# Reworking a minibinder against an FeS cluster biogenesis domain

The surface covered by the binder centred on an exposed β-strand, with hydrophobic side chains beside it and charged residues around the rim. It belonged to an FeS cluster biogenesis domain-containing protein from the Bacteroidota/Chlorobiota group, which the 85-residue minibinder met with a helix and two strands.

Target sequence: MNKFLPLEITSLALQEIKNIKQNKGIPAEYALRIGIRGGGCSASYLIGFDKPKPSDETYEIEDLQILIDKKHLMYLIDLQVDFEETSEGRGFTFTKKTK

Starting binder: QLNLPPGPTIEDVQNAIMDKVEEVEKNGTPEEVRQVAEDLAEEAKRQAKEQGLKAIIDLSFKPVGGGLRPQIVMLALIPLSPEDQ

Predicted structure:
Amino acid sequence: MNKFLPLEITSLALQEIKNIKQNKGIPAEYALRIGIRGGGCSASYLIGFDKPKPSDETYEIEDLQILIDKKHLMYLIDLQVDFEETSEGRGFTFTKKTK
Amino acid sequence: QLNLPPGPTIEDVQNAIMDKVEEVEKNGTPEEVRQVAEDLAEEAKRQAKEQGLKAIIDLSFKPVGGGLRPQIVMLALIPLSPEDQ
């Protein structure tokens, strides 16, 4: 059964995620976890590396496994994960594509 | 005051840091927000090490509305290697 990732990870973000996994020595069995905490306009997104849990839905893009806890799934639909490097800072950005 | 539970998850680390950071954001200066986030990240790494874990916690800080919003850029808890001990 093919599962489609319910959110977008841009090429730039994907490359940075892969670079971090390699550079930080993250073990191969760890996958990318995307999650959320809080709600409303002050929600905080989680991005990190973790092992699968029974409550996860698992996805794959370009050989990268992605974990989303089922309880978070509905809140991550149509999210775009991008990466920016500006003079004001570097980091992942998370934008809901509500249109 | 950070307090990681036994066998912590990356969600536990995020919550412990961000709950306190959100309190400081309400009335703190950008430098206070930065310092609290950095101090909590270092304390989380120390508590993780006591449990045999290496915590990877990368922070960034984004200007928003005249303040500063911390973001955990990457978060992982992996077993300590011999080099880390």
């Amino acid at each position: 059964m093919n599962k489609f990732l319910p959110l977008e990870i841009t090429s730039l973000a994907l490359q940075e995620i892969k670079n971090i996994k390699q550079n930080k020595g993250i073990p191969a069995e760890y996958a990318l976890r995307i999650g959320i905490r809080g709600g409303g306009c002050s929600a905080s997104y989680l991005i990190g590396f973790d092992k699968p849990k029974p409550s996860d839905e698992t996805y794959e893009i370009e050989d990268l496994q992605i974990l989303i806890d089922k309880k978070h799934l509905m809140y991550l639909i149509d999210l775009q994960v991008d990466f920016e490097e500006t003079s004001e800072g570097r980091g992942f950005t998370f934008t809901k594509k509500t249109k | 005051q950070l307090n990681l539970p036994p066998g912590p998850t990356i969600e536990d680390v995020q919550n412990a840091i961000m709950d306190k950071v959100e309190e400081v954001e309400k009335n703190g200066t950008p430098e206070e927000v930065r310092q609290v986030a950095e101090d909590l990240a270092e304390e989380a790494k120390r508590q993780a090490k006591e449990q045999g874990l290496k915590a990877i916690i990368d922070l960034s800080f984004k200007p928003v509305g005249g303040g500063l919003r911390p973001q955990i850029v990457m978060l992982a808890l992996i077993p300590l290697s011999p080099e880390d001990q």

Nothing here was measured; every structure and outcome is a computed prediction. Each mutant was built on, and compared with, the best design up to that point, called the working design. All substitutions were in the binder.

## 1. Ile10Leu

Ile10Leu left the ranking essentially unchanged. In the first helix, leucine still lay against target Leu46, Gly48 and Asp50 but no longer reached Arg33, suggesting that this contact mattered little. Isoleucine was retained.

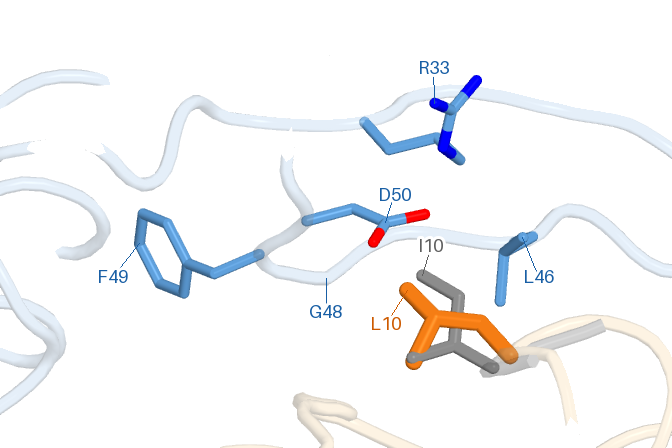
Ile10Leu beside target Arg33, Leu46 and Asp50, with the old side chain gray, the new one orange and target residues blue. Here and below, any dashes link polar atoms that lie close in one sampled model; some don't hold up in repeat predictions, and the text doesn't count them.

## 2. Pro63Gln, Met74Arg, Leu75Tyr

Pro63Gln, Met74Arg and Leu75Tyr together ranked far lower. On the second strand, Met74 had nestled among target Ile20, Ile47, Gly48, Phe49 and Phe92. Arginine kept only Ile20, pairing with target Glu16 but approaching the like-charged Arg90. Positions 63 and 75 lost their packing against target Glu88 and Leu46, respectively. Charge probably suited the hydrophobic patch poorly, although its effect was not isolated.

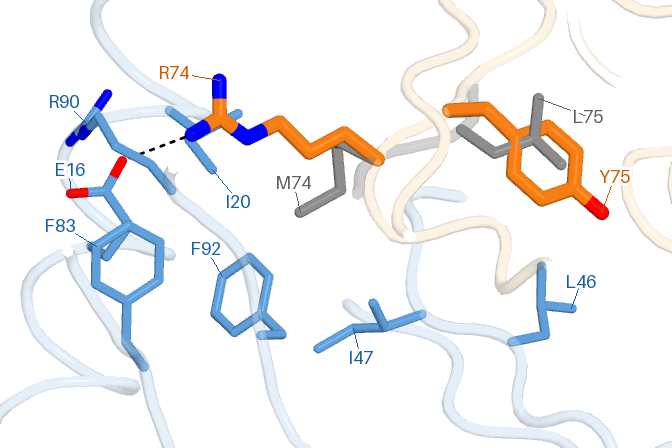
Met74Arg and Leu75Tyr with target Glu16, Ile20, Leu46 and Arg90.

## 3. Leu75Ile

Leu75Ile was predicted to bind more tightly and became the working design. This second-strand residue kept its backbone hydrogen bonds to target Ile47 and Phe49 while giving up contact with Leu46. The contacts did not explain the gain, but isoleucine's β-branched side chain may have favored the strand conformation.

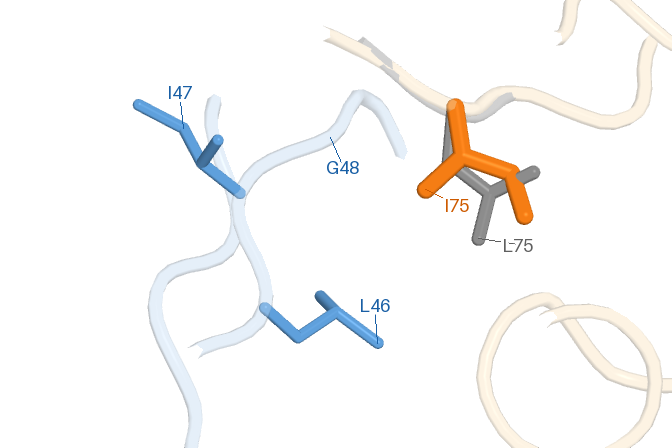
Leu75Ile alongside target Leu46, Ile47 and Gly48.

## 4. Asp58Gln

Asp58Gln was predicted to destabilize the complex severely. The first-strand aspartate had formed a salt bridge with target Lys24, whereas neutral glutamine merely grazed target Ile20. Binder Val73 also parted from target Gly91. Loss of the charge pair was the likeliest cause.

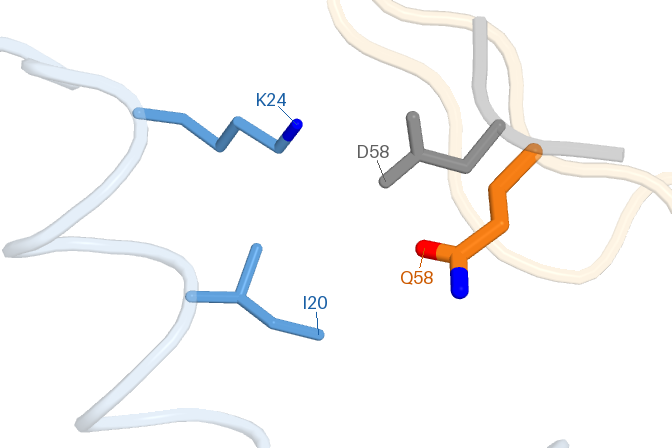
Asp58Gln near target Ile20 and Lys24.

## 5. Ala76Thr

Ala76Thr was inferior by the score. Threonine preserved the second strand's packing against target Phe49, reached Ile26 and hydrogen-bonded to the Phe49 backbone. However, binder Ile75 lost its own backbone bond to Phe49, so the new contacts may have come at the expense of strand pairing.

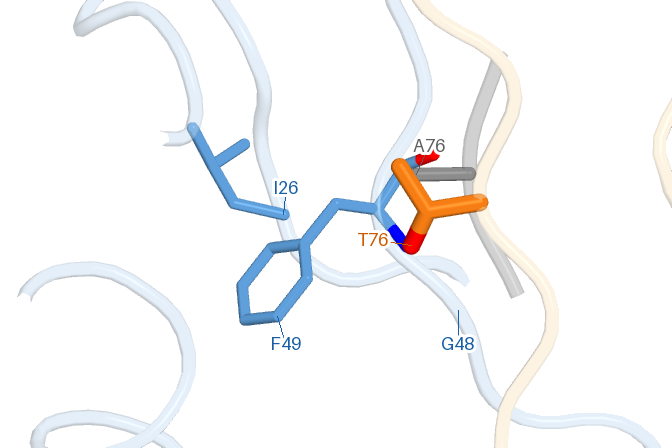
Ala76Thr with target Ile26, Gly48 and Phe49.

## 6. Glu11Ile, Ser60Gln, Ala76Leu

The mutant carrying Glu11Ile, Ser60Gln and Ala76Leu ranked lower. Helix position 11 exchanged a salt bridge with target Lys53 for packing against target Arg33 and His72. Position 60 lost its hydrogen bond to the target Arg90 backbone, and Leu76 touched target Ile20 instead of Phe49. The lost polar interactions may have outweighed the new packing.

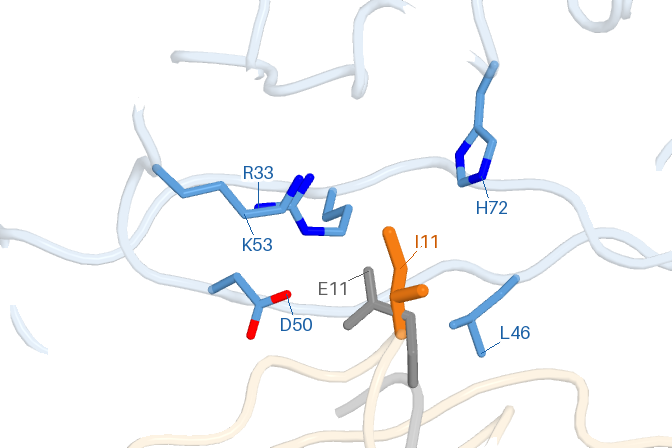
Glu11Ile among target Arg33, Lys53 and His72.

## 7. Gln14Met, Phe61Tyr, Ala76Phe

With Gln14Met, Phe61Tyr and Ala76Phe, the design was predicted to bind much more weakly. Met14 lacked glutamine's hydrogen bond to the target Tyr45 backbone, and Tyr61 found no lasting partner. Phe76 spread onto target Ile20, Lys24 and Ile26, and the binder shifted on the target, possibly to accommodate that ring.

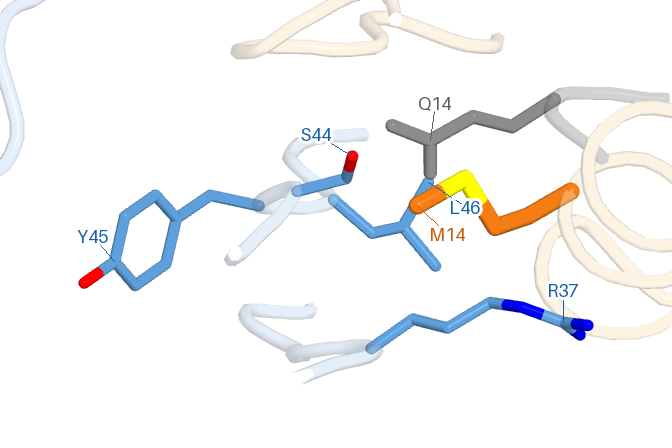
Gln14Met facing target Arg37, Ser44, Tyr45 and Leu46.

## 8. Ile72Ala

Ile72Ala was predicted to bind worse. The second-strand isoleucine had only brushed target Ile47, while alanine settled against Phe94. Nearby, binder Gln71 traded a hydrogen bond to target Phe92 for bonds to Tyr45 and Phe94, and binder Ser60 and Lys62 lost their links to target Arg90 and Glu84. The rearrangement apparently cost more than it returned.

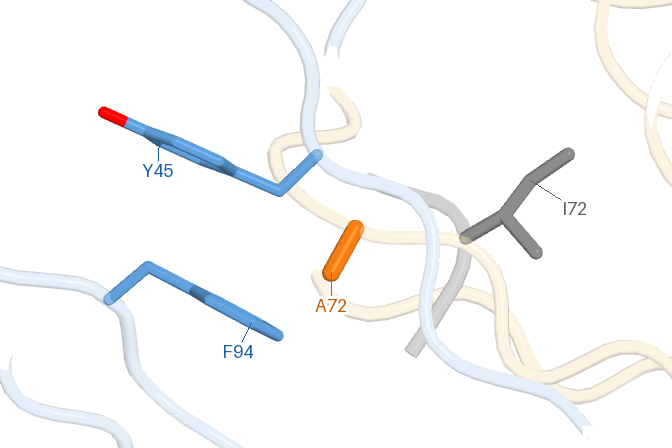
Ile72Ala near target Tyr45 and Phe94, with the old binder laid onto the new pose.

## 9. Gln14Tyr, Ser60Glu, Ile75Phe

Combining Gln14Tyr, Ser60Glu and Ile75Phe proved inferior by the score. Tyr14 hydrogen-bonded to target Ser44 instead of Tyr45, and Glu60 touched target Arg90 without serine's hydrogen bond. Phe75 lost the backbone bond to target Ile47, so poorer strand pairing may have contributed.

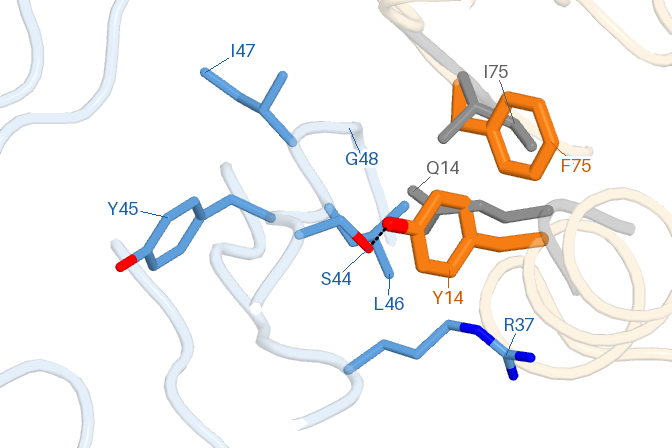
Gln14Tyr and Ile75Phe with target Arg37, Ser44, Leu46 and Ile47.

## 10. Lys62Asn, Met74Arg, Ile75Leu

Lys62Asn, Met74Arg and Ile75Leu were predicted to destabilize the complex greatly. Position 62 swapped a salt bridge with target Glu84 for a hydrogen bond to the Phe92 backbone. Arg74 touched target Ile20 and Lys24 but abandoned the rest of methionine's patch, and Leu75 lacked the backbone bond to target Ile47. Arginine was again a plausible cause, though not the only one.

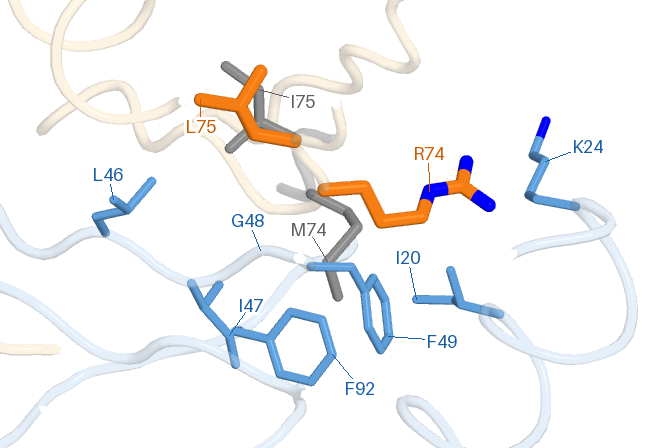
Met74Arg and Ile75Leu with target Ile20, Lys24, Ile47 and Phe49.

## 11. Gln14Phe, Gln47Met, Ile72Ala

Gln14Phe, Gln47Met and Ile72Ala ranked higher, and all entered the working design. Phe14 lay across target Arg37, Ser44, Tyr45 and Leu46, while Ala72 fitted against target Phe92 and Phe94. Binder Met18 also reached target Ser44, but Met47, in the second helix, made no persistent contact. Since Ile72Ala alone had ranked lower, the gain seemed to require its companions, perhaps through the broad aromatic face of Phe14.

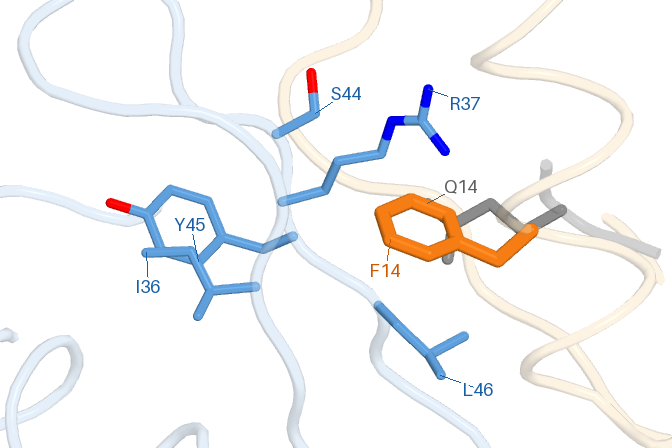
Gln14Phe against target Arg37, Ser44, Tyr45 and Leu46.

## 12. Met74Ser

Met74Ser was predicted to bind far worse. Methionine had reached target Ile20, Ile47 and Phe49, but the short, polar serine only skimmed Ile47 and Phe92. As a lone substitution, it gave the clearest evidence that this patch needed hydrophobic filling.

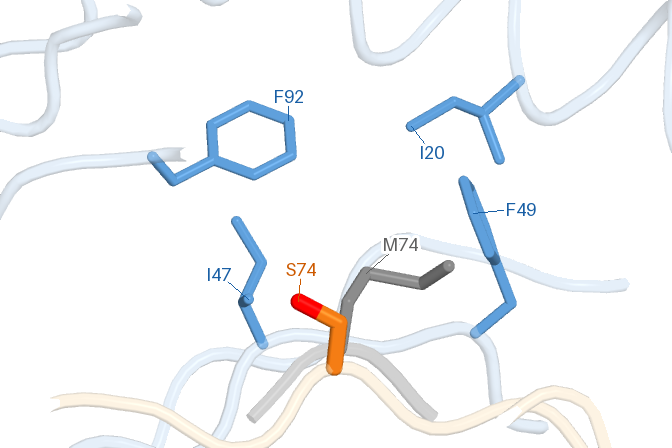
Met74Ser amid target Ile20, Ile47, Phe49 and Phe92.

## 13. Ala72Leu

Ala72Leu ranked much lower. Leucine added target Ile47 to alanine's contacts with Phe92 and Phe94, yet binder Ser60 lost its hold on target Gly91 and Phe92, and binder Gln71 left target Thr93. Leucine may have wedged the surfaces apart in this background. Size alone was no explanation, since isoleucine had outranked alanine earlier.

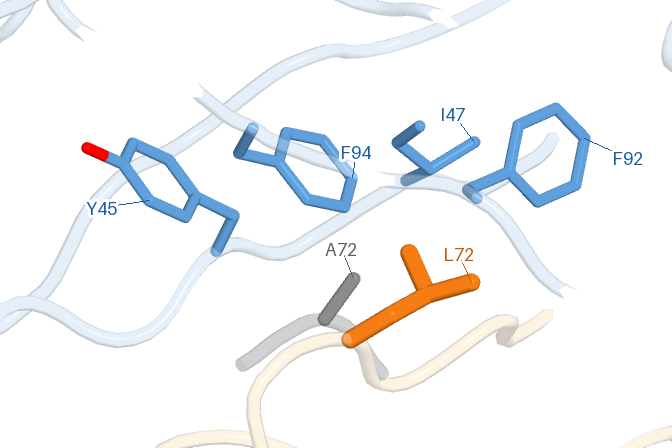
Ala72Leu beside target Ile47, Phe92 and Phe94.

## 14. Arg69Lys, Ile78Leu, Ser81Asp

Weaker binding was predicted for Arg69Lys, Ile78Leu and Ser81Asp. At one end of the second strand, Lys69 touched target Ser42 but lacked arginine's hydrogen bonds to Ser42 and Ser44. At the other, Leu78 kept target Tyr30 and exchanged Pro27 for Ile26. Asp81, in a loop, had no stable partner. The missing hydrogen bonds offered one possible explanation.

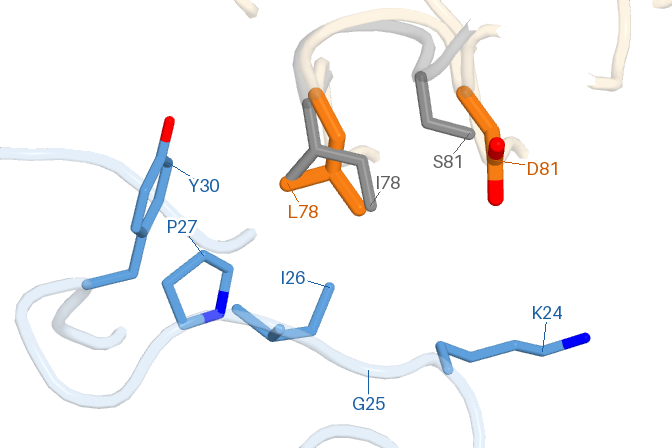
Ile78Leu and Ser81Asp with target Ile26, Pro27 and Tyr30.

## 15. Pro63Arg, Gln71His, Ala76Thr

Pro63Arg, Gln71His and Ala76Thr were superior by the score and were carried forward together. His71 preserved glutamine's hydrogen bonds and extended its packing from target Thr93 to Tyr45 and Phe94. Arg63 made no consistent contact. Thr76 again reached target Ile26 and bonded to the Phe49 backbone as binder Ile75 let go of it. Because threonine alone had been unfavorable, the histidine ring between aromatic neighbors was a plausible, unproven contributor.

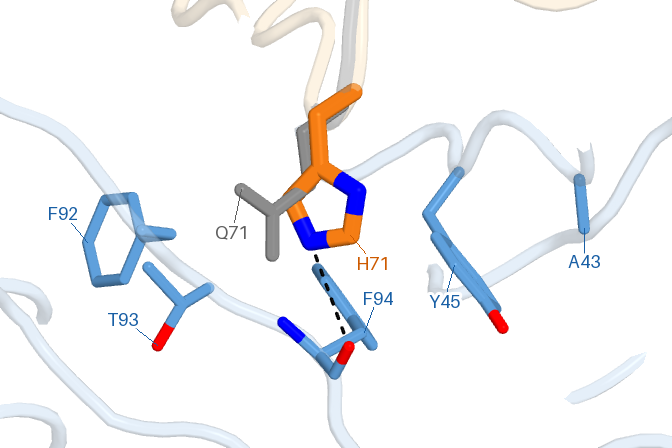
Gln71His with target Tyr45, Thr93 and Phe94.

## 16. Asp19Gly

Asp19Gly made no appreciable difference to the ranking, and aspartate stayed. Glycine removed a first-helix salt bridge to target Arg37. That link may have been redundant because binder Asn15 and Glu22 also engaged the same arginine.

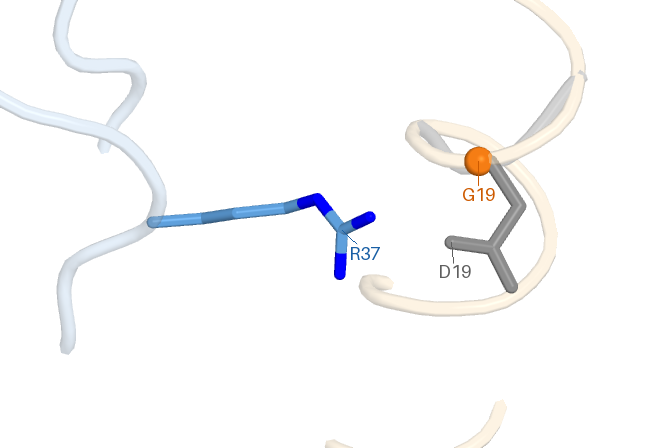
Asp19Gly next to target Arg37.

## 17. Phe14Tyr, Lys54Gln, His71Arg

Phe14Tyr, Lys54Gln and His71Arg ranked lower as a set. Tyr14 added hydrogen bonds to target Ser44 and Tyr45, while position 54 lost a faint contact with target Lys24. Arg71 gained a salt bridge to target Glu84 but stopped packing against Tyr45 and Phe94. The extra polar contacts apparently could not replace that packing.

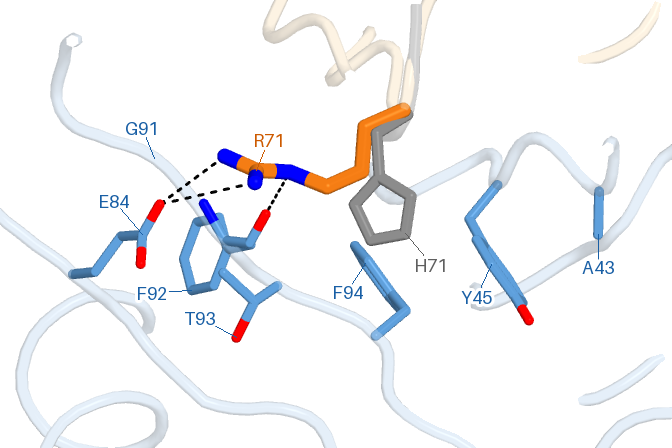
His71Arg among target Tyr45, Glu84 and Phe94.

## 18. His71Gln, Ile75Leu, Thr76Ala

The reversions His71Gln, Ile75Leu and Thr76Ala were predicted to bind far more weakly. Leu75 recovered the backbone bond to target Phe49, but Gln71 lost the ring's packing, and Ala76 lost threonine's hydrogen bond and its contact with target Ile26. Binder Ala72 and Met74 also drew away from target Phe92 and Ile20, suggesting a looser fit along the strand.

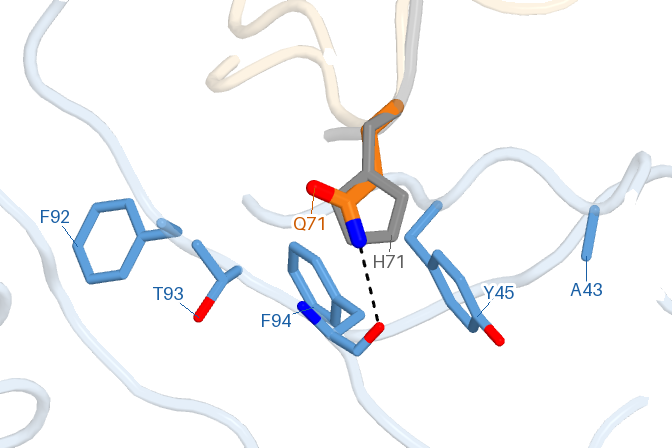
His71Gln beside target Tyr45, Thr93 and Phe94.

## What the predictions favor

Mutant 15 was the best design overall, ranking far above the start with a confidently predicted interface. It carried Gln14Phe, Gln47Met, Pro63Arg, Gln71His, Ile72Ala, Leu75Ile and Ala76Thr.

Final binder: QLNLPPGPTIEDVFNAIMDKVEEVEKNGTPEEVRQVAEDLAEEAKRMAKEQGLKAIIDLSFKRVGGGLRPHAVMITLIPLSPEDQ

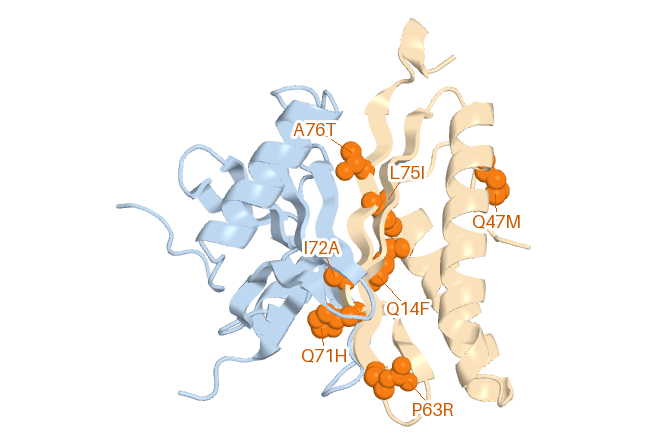
The final complex, with the target pale blue, the binder pale orange and side chains that differ from the start as orange spheres.

The predictions favored a binder strand paired with target Tyr45 and Ile47, carrying hydrophobic methionine at 74 and β-branched isoleucine at 75. Phenylalanine at 14 and histidine at 71 supplied broad packing, though each was favored only within a combination. Alanine at 72 and threonine at 76 depended on context, as each ranked lower alone.

Around this core, the best design placed acidic groups near target Arg37 and Lys53, and binder Arg69 beside target Ser44. Aspartate was strongly preferred to glutamine at 58, although its salt bridge was not among the final contacts. The predictions argued against charged or small polar residues at 74, leucine at 72 and, less certainly, aromatic residues at 75 or bulky ones at 76.